The target is an RNA-binding protein from Paraburkholderia.

Target sequence: MMHMLLSNIEPGTTGDEIRDLIVKYGFPEFDEIAFLEGDGSQPAVSLIFNSIDGAALSSLQSRLHHLYWKNRRITAVVGRERFI

Starting antibody Fv, with heavy (HC) and light (LC) chains each numbered sequentially: VH: DVQLQESGPSLVKPSQTLSLTCSVTGDSVTRYLYSWIRKFPGNRLEYMGYVSSSGDTFYNPSLKSRISITRDTSKNQYYLDLNSVTTEDTATYYCANEVPFYWGQGTLVTVSA VL: DIVLTQSPATLSVTPGNSVSLSCRASQSVYSALHWYQQKSHESPRLLIKAASWRDSGIPSRFSGSGSGTDFTLSINSVETEDFGMYFCQQFFSNPFTFGGGTKLEIK

A model of the two together, with the target as the first chain:
């Protein structure tokens, strides 16, 4: 089980948009998603992948880190623990 | 809206370094991952490597000791250097963005004595 | 490296008929597979993104299906401009790899 945190997401972004983004960049579909609003100015999403190993997820993560998407430069971080 | 254009020599001698430039217009070279791909005679395609948005590089292990990909953000360009070429490096070279989505026109490079 | 095997190597078809092109991966690439068309002396043209998403401006007679290891490009009612080479490409694992291609030619 691996986790990825995408940060600096445009407010109002849907789970479907997140799924479409990561699949477009070669990820499998996530198994769980949680939105982390914070103060609302830089929302994040926490994604869980049950069937992909850490090396594969780390390689894929590098494609999203600092990617410009929906007028924002997003960040991506992977780990073994949930980002809450 | 992104446009990619390869430039560089069409003829390189064996043992020299093949150096190509990709000029990017319509977007910043720092916003996306940018790639080099080549097509050999006989229609075989090979992915060579990329430079990511953060500036990290990946090189195909088959080329790792010979390949370098760099960028110049002020010129909005990125570059391919392939060292110690042989006639087996004769191919059409393409720059491309992302995974990839858009390809340049390609430039034929012939390696010949 | 993930090997992509395309079949058939050559497909001869009369315009108006429909065809299916196969791409099989040596291990799962999930949906991370593109289909390209390439005609002589042109750069590859992206047809289908991520297994099934038709790229902008691509005619609706082109469609992609499959996931994991088995993928299909379908061309409904082939037109004369469709003849040329077709490649699949996986982008799940580095290095990205391409299939050997299928040549679509007039019968």
């Amino acid at each position: 089980m691996m986790h990825m945190l995408l940060s600096n997401i445009e407010p109002g972004t849907t789970g479907d948009e997140i799924r479409d983004l990561i699949v477009k960049y070669g990820f499998p579909e996530f198994d769980e998603i949680a939105f982390l609003e914070g103060d609302g100015s830089q929302p994040a999403v926490s994604l869980i992948f049950n069937s992909i190993d850490g090396a594969a997820l780390s390689s894929l993560q590098s494609r999203l880190h600092h990617l410009y998407w929906k007028n924002r430069r997003i960040t991506a971080v992977v780990g073994r623990e949930r980002f809450i | 809206d992104v446009q990619l254009q390869e430039s560089g020599p069409s003829l390189v001698k064996p043992s020299q370094t093949l150096s190509l430039t990709c000029s990017v217009t319509g977007d910043s070279v720092t916003r996306y991952l940018y790639s080099w791909i080549r097509k050999f005679p006989g229609n075989r395609l090979e992915y060579m490597g990329y430079v990511s948005s953060s500036g990290d590089t990946f090189y195909n292990p088959s080329l790792k000791s010979r390949i370098s990909i760099t960028r110049d953000t002020s010129k909005n360009q990125y570059y391919l250097d392939l060292n110690s070429v042989t006639t087996e490096d004769t191919a059409t070279y393409y720059c491309a963005n992302e995974v990839p989505f858009y390809w340049g026109q390609g430039t034929l490079v012939t390696v010949s004595a | 490296d993930i090997v992509l095997t395309q079949s058939p190597a050559t497909l001869s078809v009369t315009p108006g008929n429909s065809v299916s092109l196969s791409c099989r991966a040596s291990q799962s690439v999930y949906s991370a597979l593109h289909w390209y068309q390439q005609k002589s002396h042109e750069s590859p043209r992206l047809l289908i993104k991520a297994a099934s998403w038709r790229d902008s401006g691509i005619p609706s007679r082109f469609s992609g299906s499959g996931s994991g290891t088995d993928f299909t490009l379908s061309i409904n009612s082939v037109e004369t401009e469709d003849f040329g080479m077709y490649f699949c490409q996986q982008f799940f694992s580095n290095p990205f790899t391409f299939g050997g291609g299928t040549k679509l030619e007039i019968k």

Nothing here rests on a binding measurement; every structure and effect is predicted.

The predicted binding outcome for HC Phe101 to Glu, with the starting design as the baseline, is a gain. The phenylalanine, in CDR-H3, lies against Lys24 on a target helix. Glutamate only grazes that lysine, but its negative charge probably suits it better than a neutral ring does. This candidate becomes the baseline.

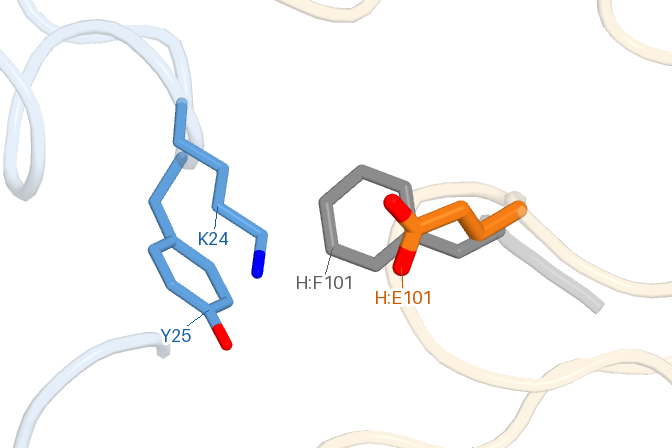
HC Phe101 to Glu beside target Lys24 and Tyr25, with the old side chain gray, the new one orange and the target blue. Only one of the repeated predictions is pictured each time, with dashes for its possible hydrogen bonds; a bond that most other predictions lack is treated as absent in the text.

The binder bearing HC Arg31 to Met and HC Ser53 to Phe is predicted to underperform the baseline. In CDR-H1, methionine still touches target Tyr68 but loses arginine's backbone hydrogen bond to it. In CDR-H2, phenylalanine extends serine's contact with target His66 to Tyr25, Arg63 and Leu67, while LC Asn94 loses its bond to target Ser59. The extra packing may not repay the lost bonds.

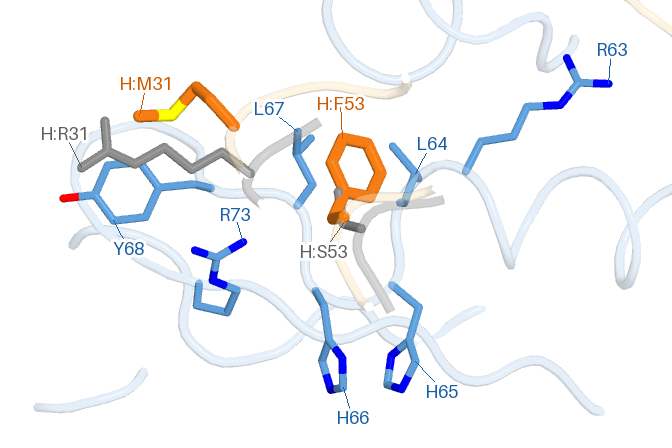
HC Arg31 to Met and Ser53 to Phe, with target Arg63, His66, Leu67 and Tyr68.

When HC Thr30 to Pro and HC Tyr50 to Val are introduced, the modelled complex is much weaker. In the baseline, the threonine's backbone hydrogen-bonds to target Arg73, and the tyrosine bonds to target Ser62. Proline constrains a backbone and valine has no hydroxyl, but the candidate yields no reliable pose to show which matters.

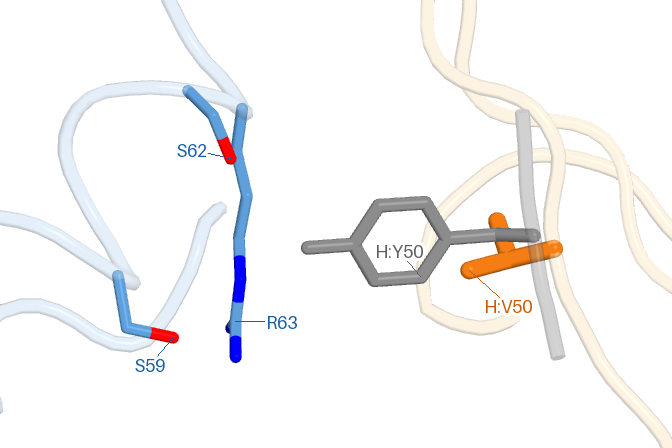
HC Tyr50 to Val, with target Ser59, Ser62 and Arg63.

For LC Trp53 to Asp, predicted binding deteriorates sharply from the baseline. This CDR-L2 tryptophan rests on target Asp20. The candidate cannot be placed with confidence, but trading a broad ring for a small acid beside another acid plausibly costs packing and adds repulsion.

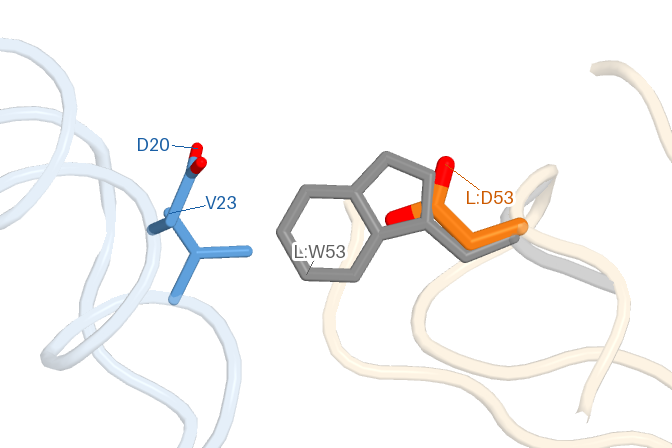
LC Trp53 to Asp, laid onto the earlier pose, with target Asp20 and Val23.

The predicted outcome of HC Arg31 to Thr with HC Leu33 to Val is a large loss against the baseline. Threonine gives up both the backbone bond and the close packing with target Tyr68. Valine keeps leucine's contact with target Arg63 and adds Tyr25. The loosened hold on the Tyr68 strand is a likely cause, though the swaps are not separated.

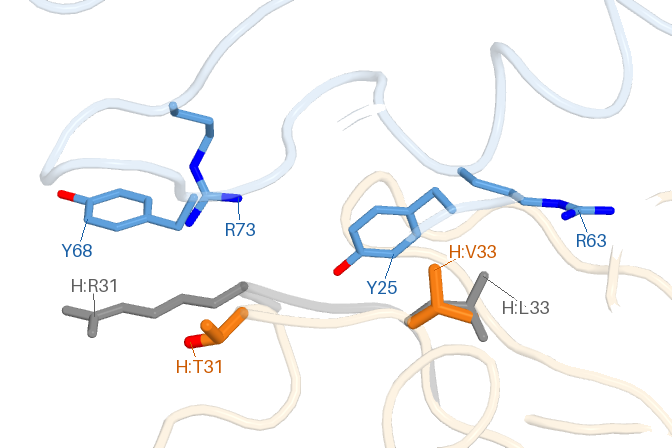
HC Arg31 to Thr and Leu33 to Val, with target Tyr25, Arg63, Tyr68 and Arg73.

The candidate carrying HC Arg31 to Asn and HC Ser53 to Ala is expected to outperform the baseline. Asparagine preserves the backbone bond and packing with target Tyr68 and adds a hydrogen bond to target Arg73, for which a neutral amide seems a better neighbor than another arginine. Alanine only brushes target His66, and LC Tyr30 gains a bond to the backbone of target Ser51. The swaps share the credit, and both enter the baseline.

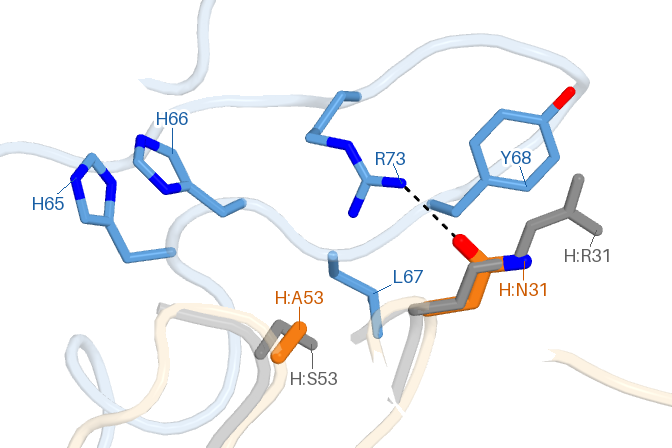
HC Arg31 to Asn and Ser53 to Ala, with target His66, Tyr68 and Arg73.

With HC Leu33 to Gln and LC Trp53 to Met in place, the predicted complex is far weaker than the baseline. Glutamine scarcely reaches target Arg63, where leucine packs, and methionine loses even the tryptophan's light touch on target Arg19 and Asp20. LC Asn94 also lets go of Arg63. Either swap could be responsible.

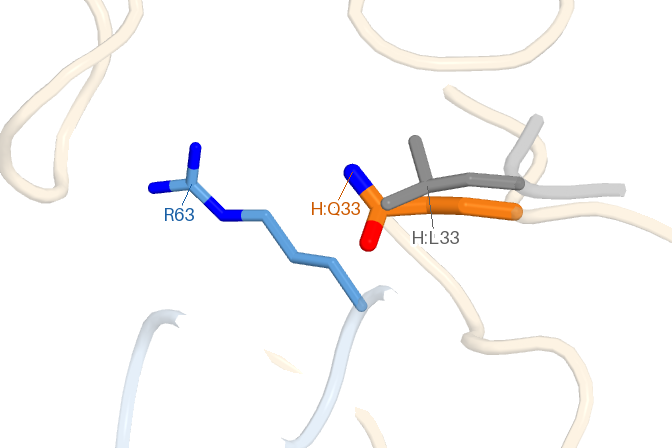
HC Leu33 to Gln, with target Arg63.

For LC Ser52 to Lys, predicted binding stays about level with the baseline. Neither side chain at this CDR-L2 position makes lasting contact with the target, so the new charge presumably finds no partner. The serine stays.

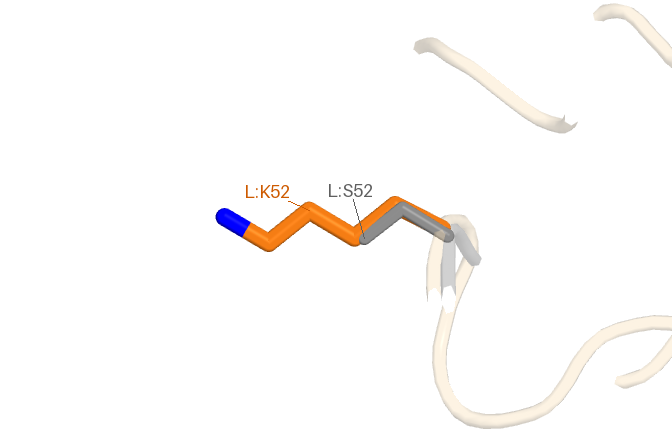
LC Ser52 to Lys, with no target residue near enough to draw.

The computed binding outcome for LC Phe91 to Lys is a heavy loss against the baseline. This CDR-L3 ring covers target Tyr25 and Gly26, while its backbone bonds to target Arg63. Lysine holds none of these, and the binder adopts a different pose. A flexible cation is probably a poor replacement for a flat ring so near an arginine.

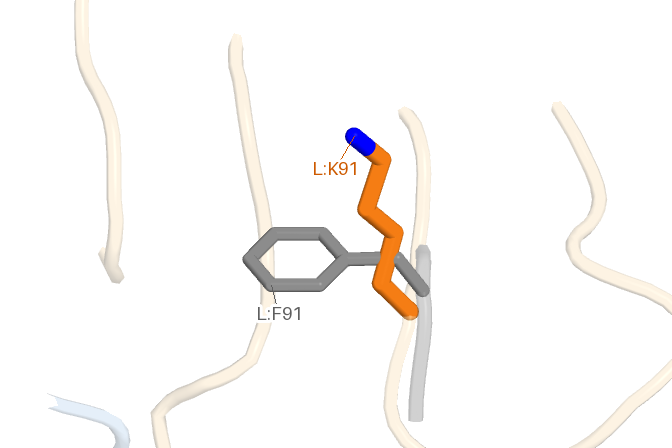
LC Phe91 to Lys, with the old binder laid onto the new pose and no target residue near enough to draw.

The binder bearing LC Phe91 to Leu and LC Asn94 to Phe is predicted to fall short of the baseline. Leucine retains the backbone bond to target Arg63 but no longer covers Tyr25 and Gly26. The new phenylalanine cannot make asparagine's hydrogen bonds to target Ser59 and Arg63. Contacts gained elsewhere with target Lys24 and Tyr25 apparently do not compensate.

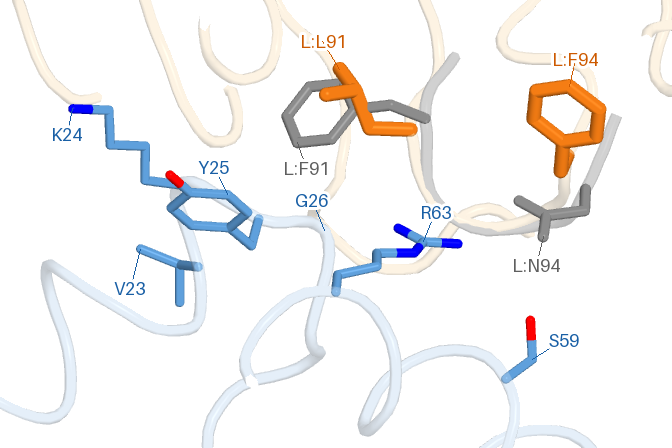
LC Phe91 to Leu and Asn94 to Phe, with target Tyr25, Gly26, Ser59 and Arg63.

When LC Ala32 to Val is introduced, the modelled complex is much weaker than the baseline. Both side chains at this CDR-L1 position touch target Gly26. With valine, however, LC Phe91 leaves target Tyr25 and Gly26, and LC Phe92 leaves target Leu60. The added bulk seems to wedge open a close fit.

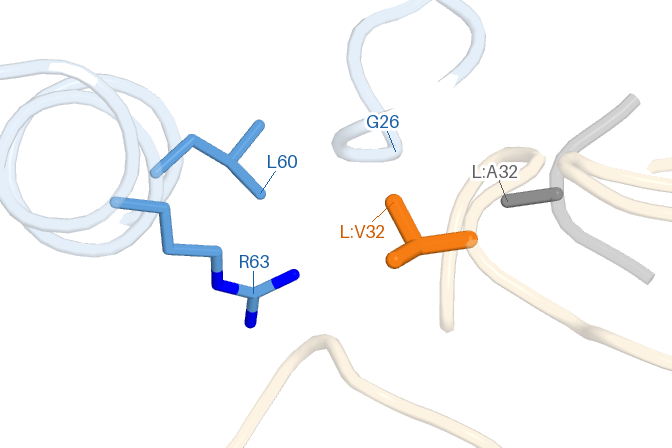
LC Ala32 to Val, with target Gly26, Leu60 and Arg63.

For HC Ser52 to Leu, predicted binding declines from the baseline. Serine, in CDR-H2, barely meets target Ser62, whereas leucine presses on both Ser62 and Arg63. Meanwhile HC Leu33 and LC Asn94 lose their hold on Arg63, and HC Ser54 leaves target His65. The newcomer appears to displace better contacts than it supplies.

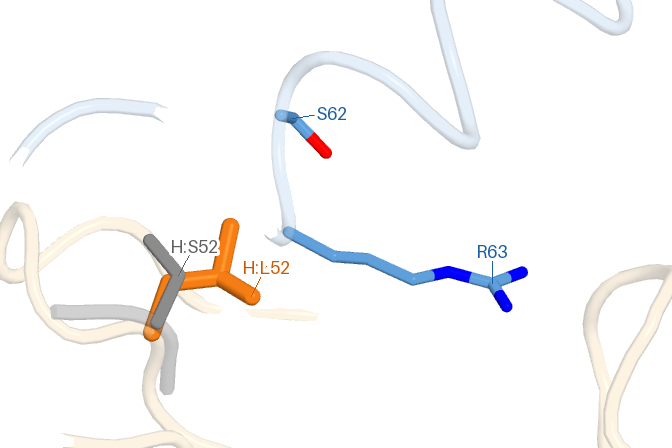
HC Ser52 to Leu, with target Ser62 and Arg63.

The predicted outcome of HC Leu33 to Phe with LC Phe96 to Leu is a loss against the baseline. Both original residues pack against target Arg63. The new ring keeps that contact and adds target Tyr25, but the new leucine in CDR-L3 hardly reaches the arginine, and LC Tyr30 parts from target Ser51 and Ile52. Moving the ring between chains does not seem to preserve the fit.

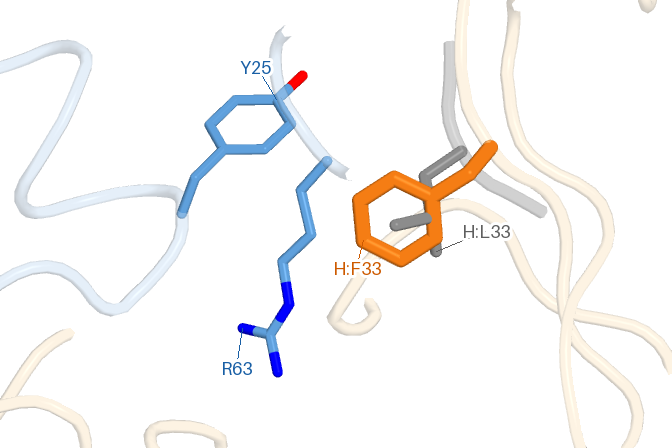
HC Leu33 to Phe, with target Tyr25 and Arg63.

The candidate carrying LC Ser93 to Ala and LC Phe96 to Met is expected to perform much like the baseline. Alanine, like serine, only skims target Arg63. Methionine gives up the ring's packing there, and LC Phe92 loses its backbone bond to that arginine. The contacts do not explain why this costs so little. Neither swap is kept.

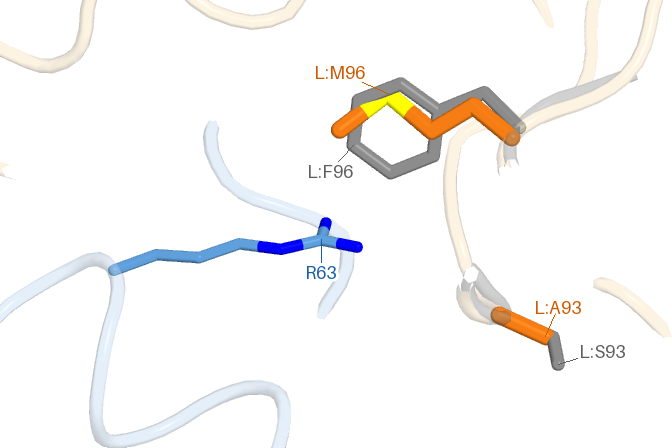
LC Ser93 to Ala and Phe96 to Met, with target Arg63.

When HC Asn31 to Tyr is introduced, the predicted complex is weaker than the baseline. Tyrosine maintains the backbone bond and packing with target Tyr68 but lacks asparagine's hydrogen bond to target Arg73. Although HC Thr30 gains a bond to that arginine, the result suggests that the compact amide contributes in its own right.

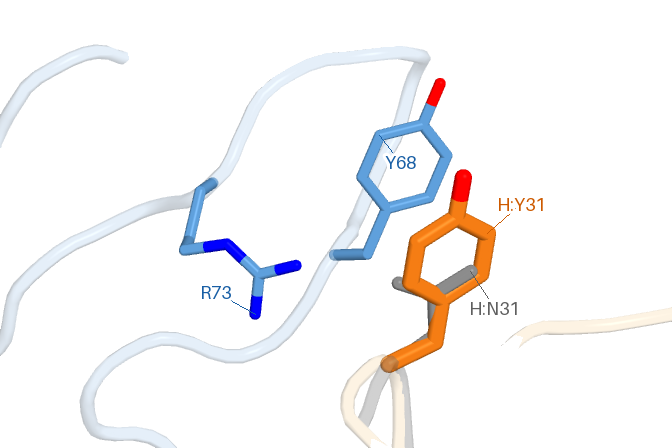
HC Asn31 to Tyr, with target Tyr68 and Arg73.

For HC Tyr32 to Lys together with HC Val99 to Leu, predicted binding improves on the baseline. In CDR-H1, tyrosine's packing on target Leu67 gives way to a hydrogen bond from lysine to the backbone of target Tyr68. In CDR-H3, leucine settles against target Tyr25, which the shorter valine only grazes. Either gain could outweigh the new closeness of LC Lys49 to the like-charged target Lys24. Both swaps join the baseline.

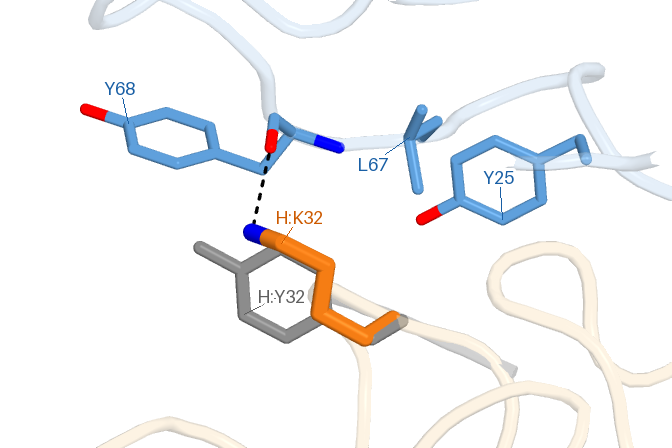
HC Tyr32 to Lys, with target Tyr25, Leu67 and Tyr68.

The computed binding outcome for HC Leu99 to Ile is a loss against the baseline. Both isomers pack on target Tyr25, so the contacts offer no explanation. Branching next to the backbone, which isoleucine shares with valine, may fit less well here.

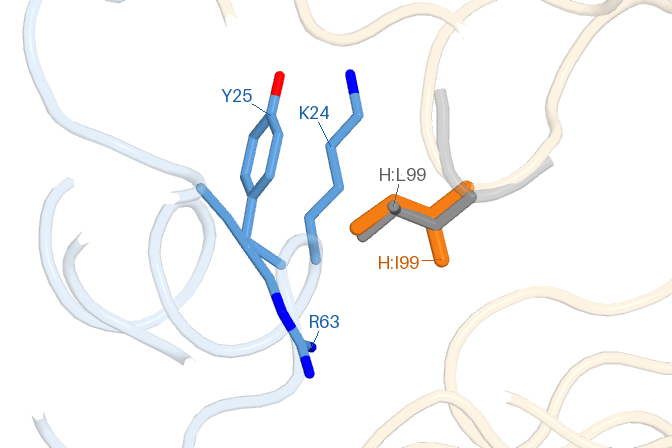
HC Leu99 to Ile, with target Lys24, Tyr25 and Arg63.

The binder bearing HC Thr30 to Val and HC Leu33 to Arg is predicted to fall far below the baseline. Valine preserves threonine's backbone bond to target Arg73. Arginine replaces leucine's packing on target Arg63 with a nearby like charge, the pose shifts, and LC Asn94 loses target Ser59. Repulsion is the likelier culprit, though neither swap is tested alone.

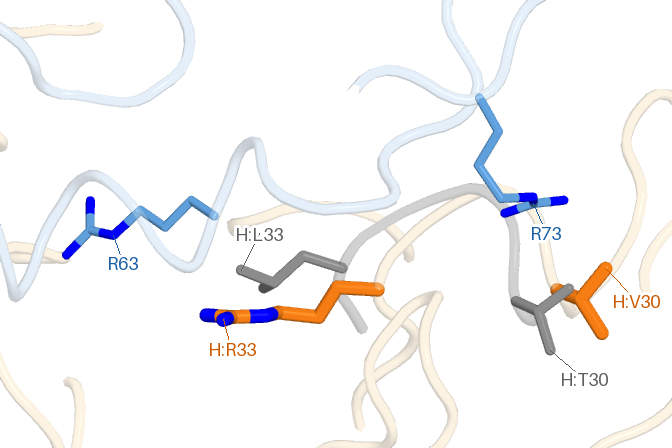
HC Thr30 to Val and Leu33 to Arg, with target Arg63 and Arg73.

The best design carries HC Arg31 to Asn, Tyr32 to Lys, Ser53 to Ala, Val99 to Leu and Phe101 to Glu, with the LC unchanged. It is predicted to bind far better than the starting design, through a confidently modelled interface.

Final sequence: VH: DVQLQESGPSLVKPSQTLSLTCSVTGDSVTNKLYSWIRKFPGNRLEYMGYVSASGDTFYNPSLKSRISITRDTSKNQYYLDLNSVTTEDTATYYCANELPEYWGQGTLVTVSA VL: DIVLTQSPATLSVTPGNSVSLSCRASQSVYSALHWYQQKSHESPRLLIKAASWRDSGIPSRFSGSGSGTDFTLSINSVETEDFGMYFCQQFFSNPFTFGGGTKLEIK

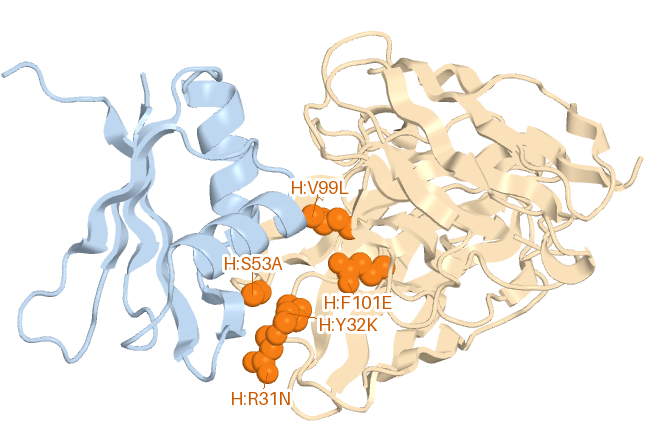
The final complex, with the target pale blue, the binder pale orange and the changed side chains as orange spheres.

The predictions favor a binder that meets target Lys24 with acids, as HC Glu98 and Glu101 do through salt bridges in the final model. Target Tyr25 and Gly26 are best covered by leucine at HC 99, an aromatic ring at LC 91 and a small alanine at LC 32, with LC Trp53 resting on nearby target Asp20 and Val23. Along the target's Tyr68 strand, the favored partners are hydrogen-bonding ones: HC Asn31, which also reaches target Arg73, and HC Lys32.

Target Arg63 is held by nonpolar packing from HC Leu33 and LC Phe96 and by the CDR-L3 backbone, while LC Asn94 bonds to neighboring target Ser59. Every candidate that replaces HC Leu33 fares worse, though always with a second swap present. The predictions argue against like charges facing target Arg63 or Asp20, extra bulk at LC 32 or HC 52, and loss of the ring at LC 53 or LC 91.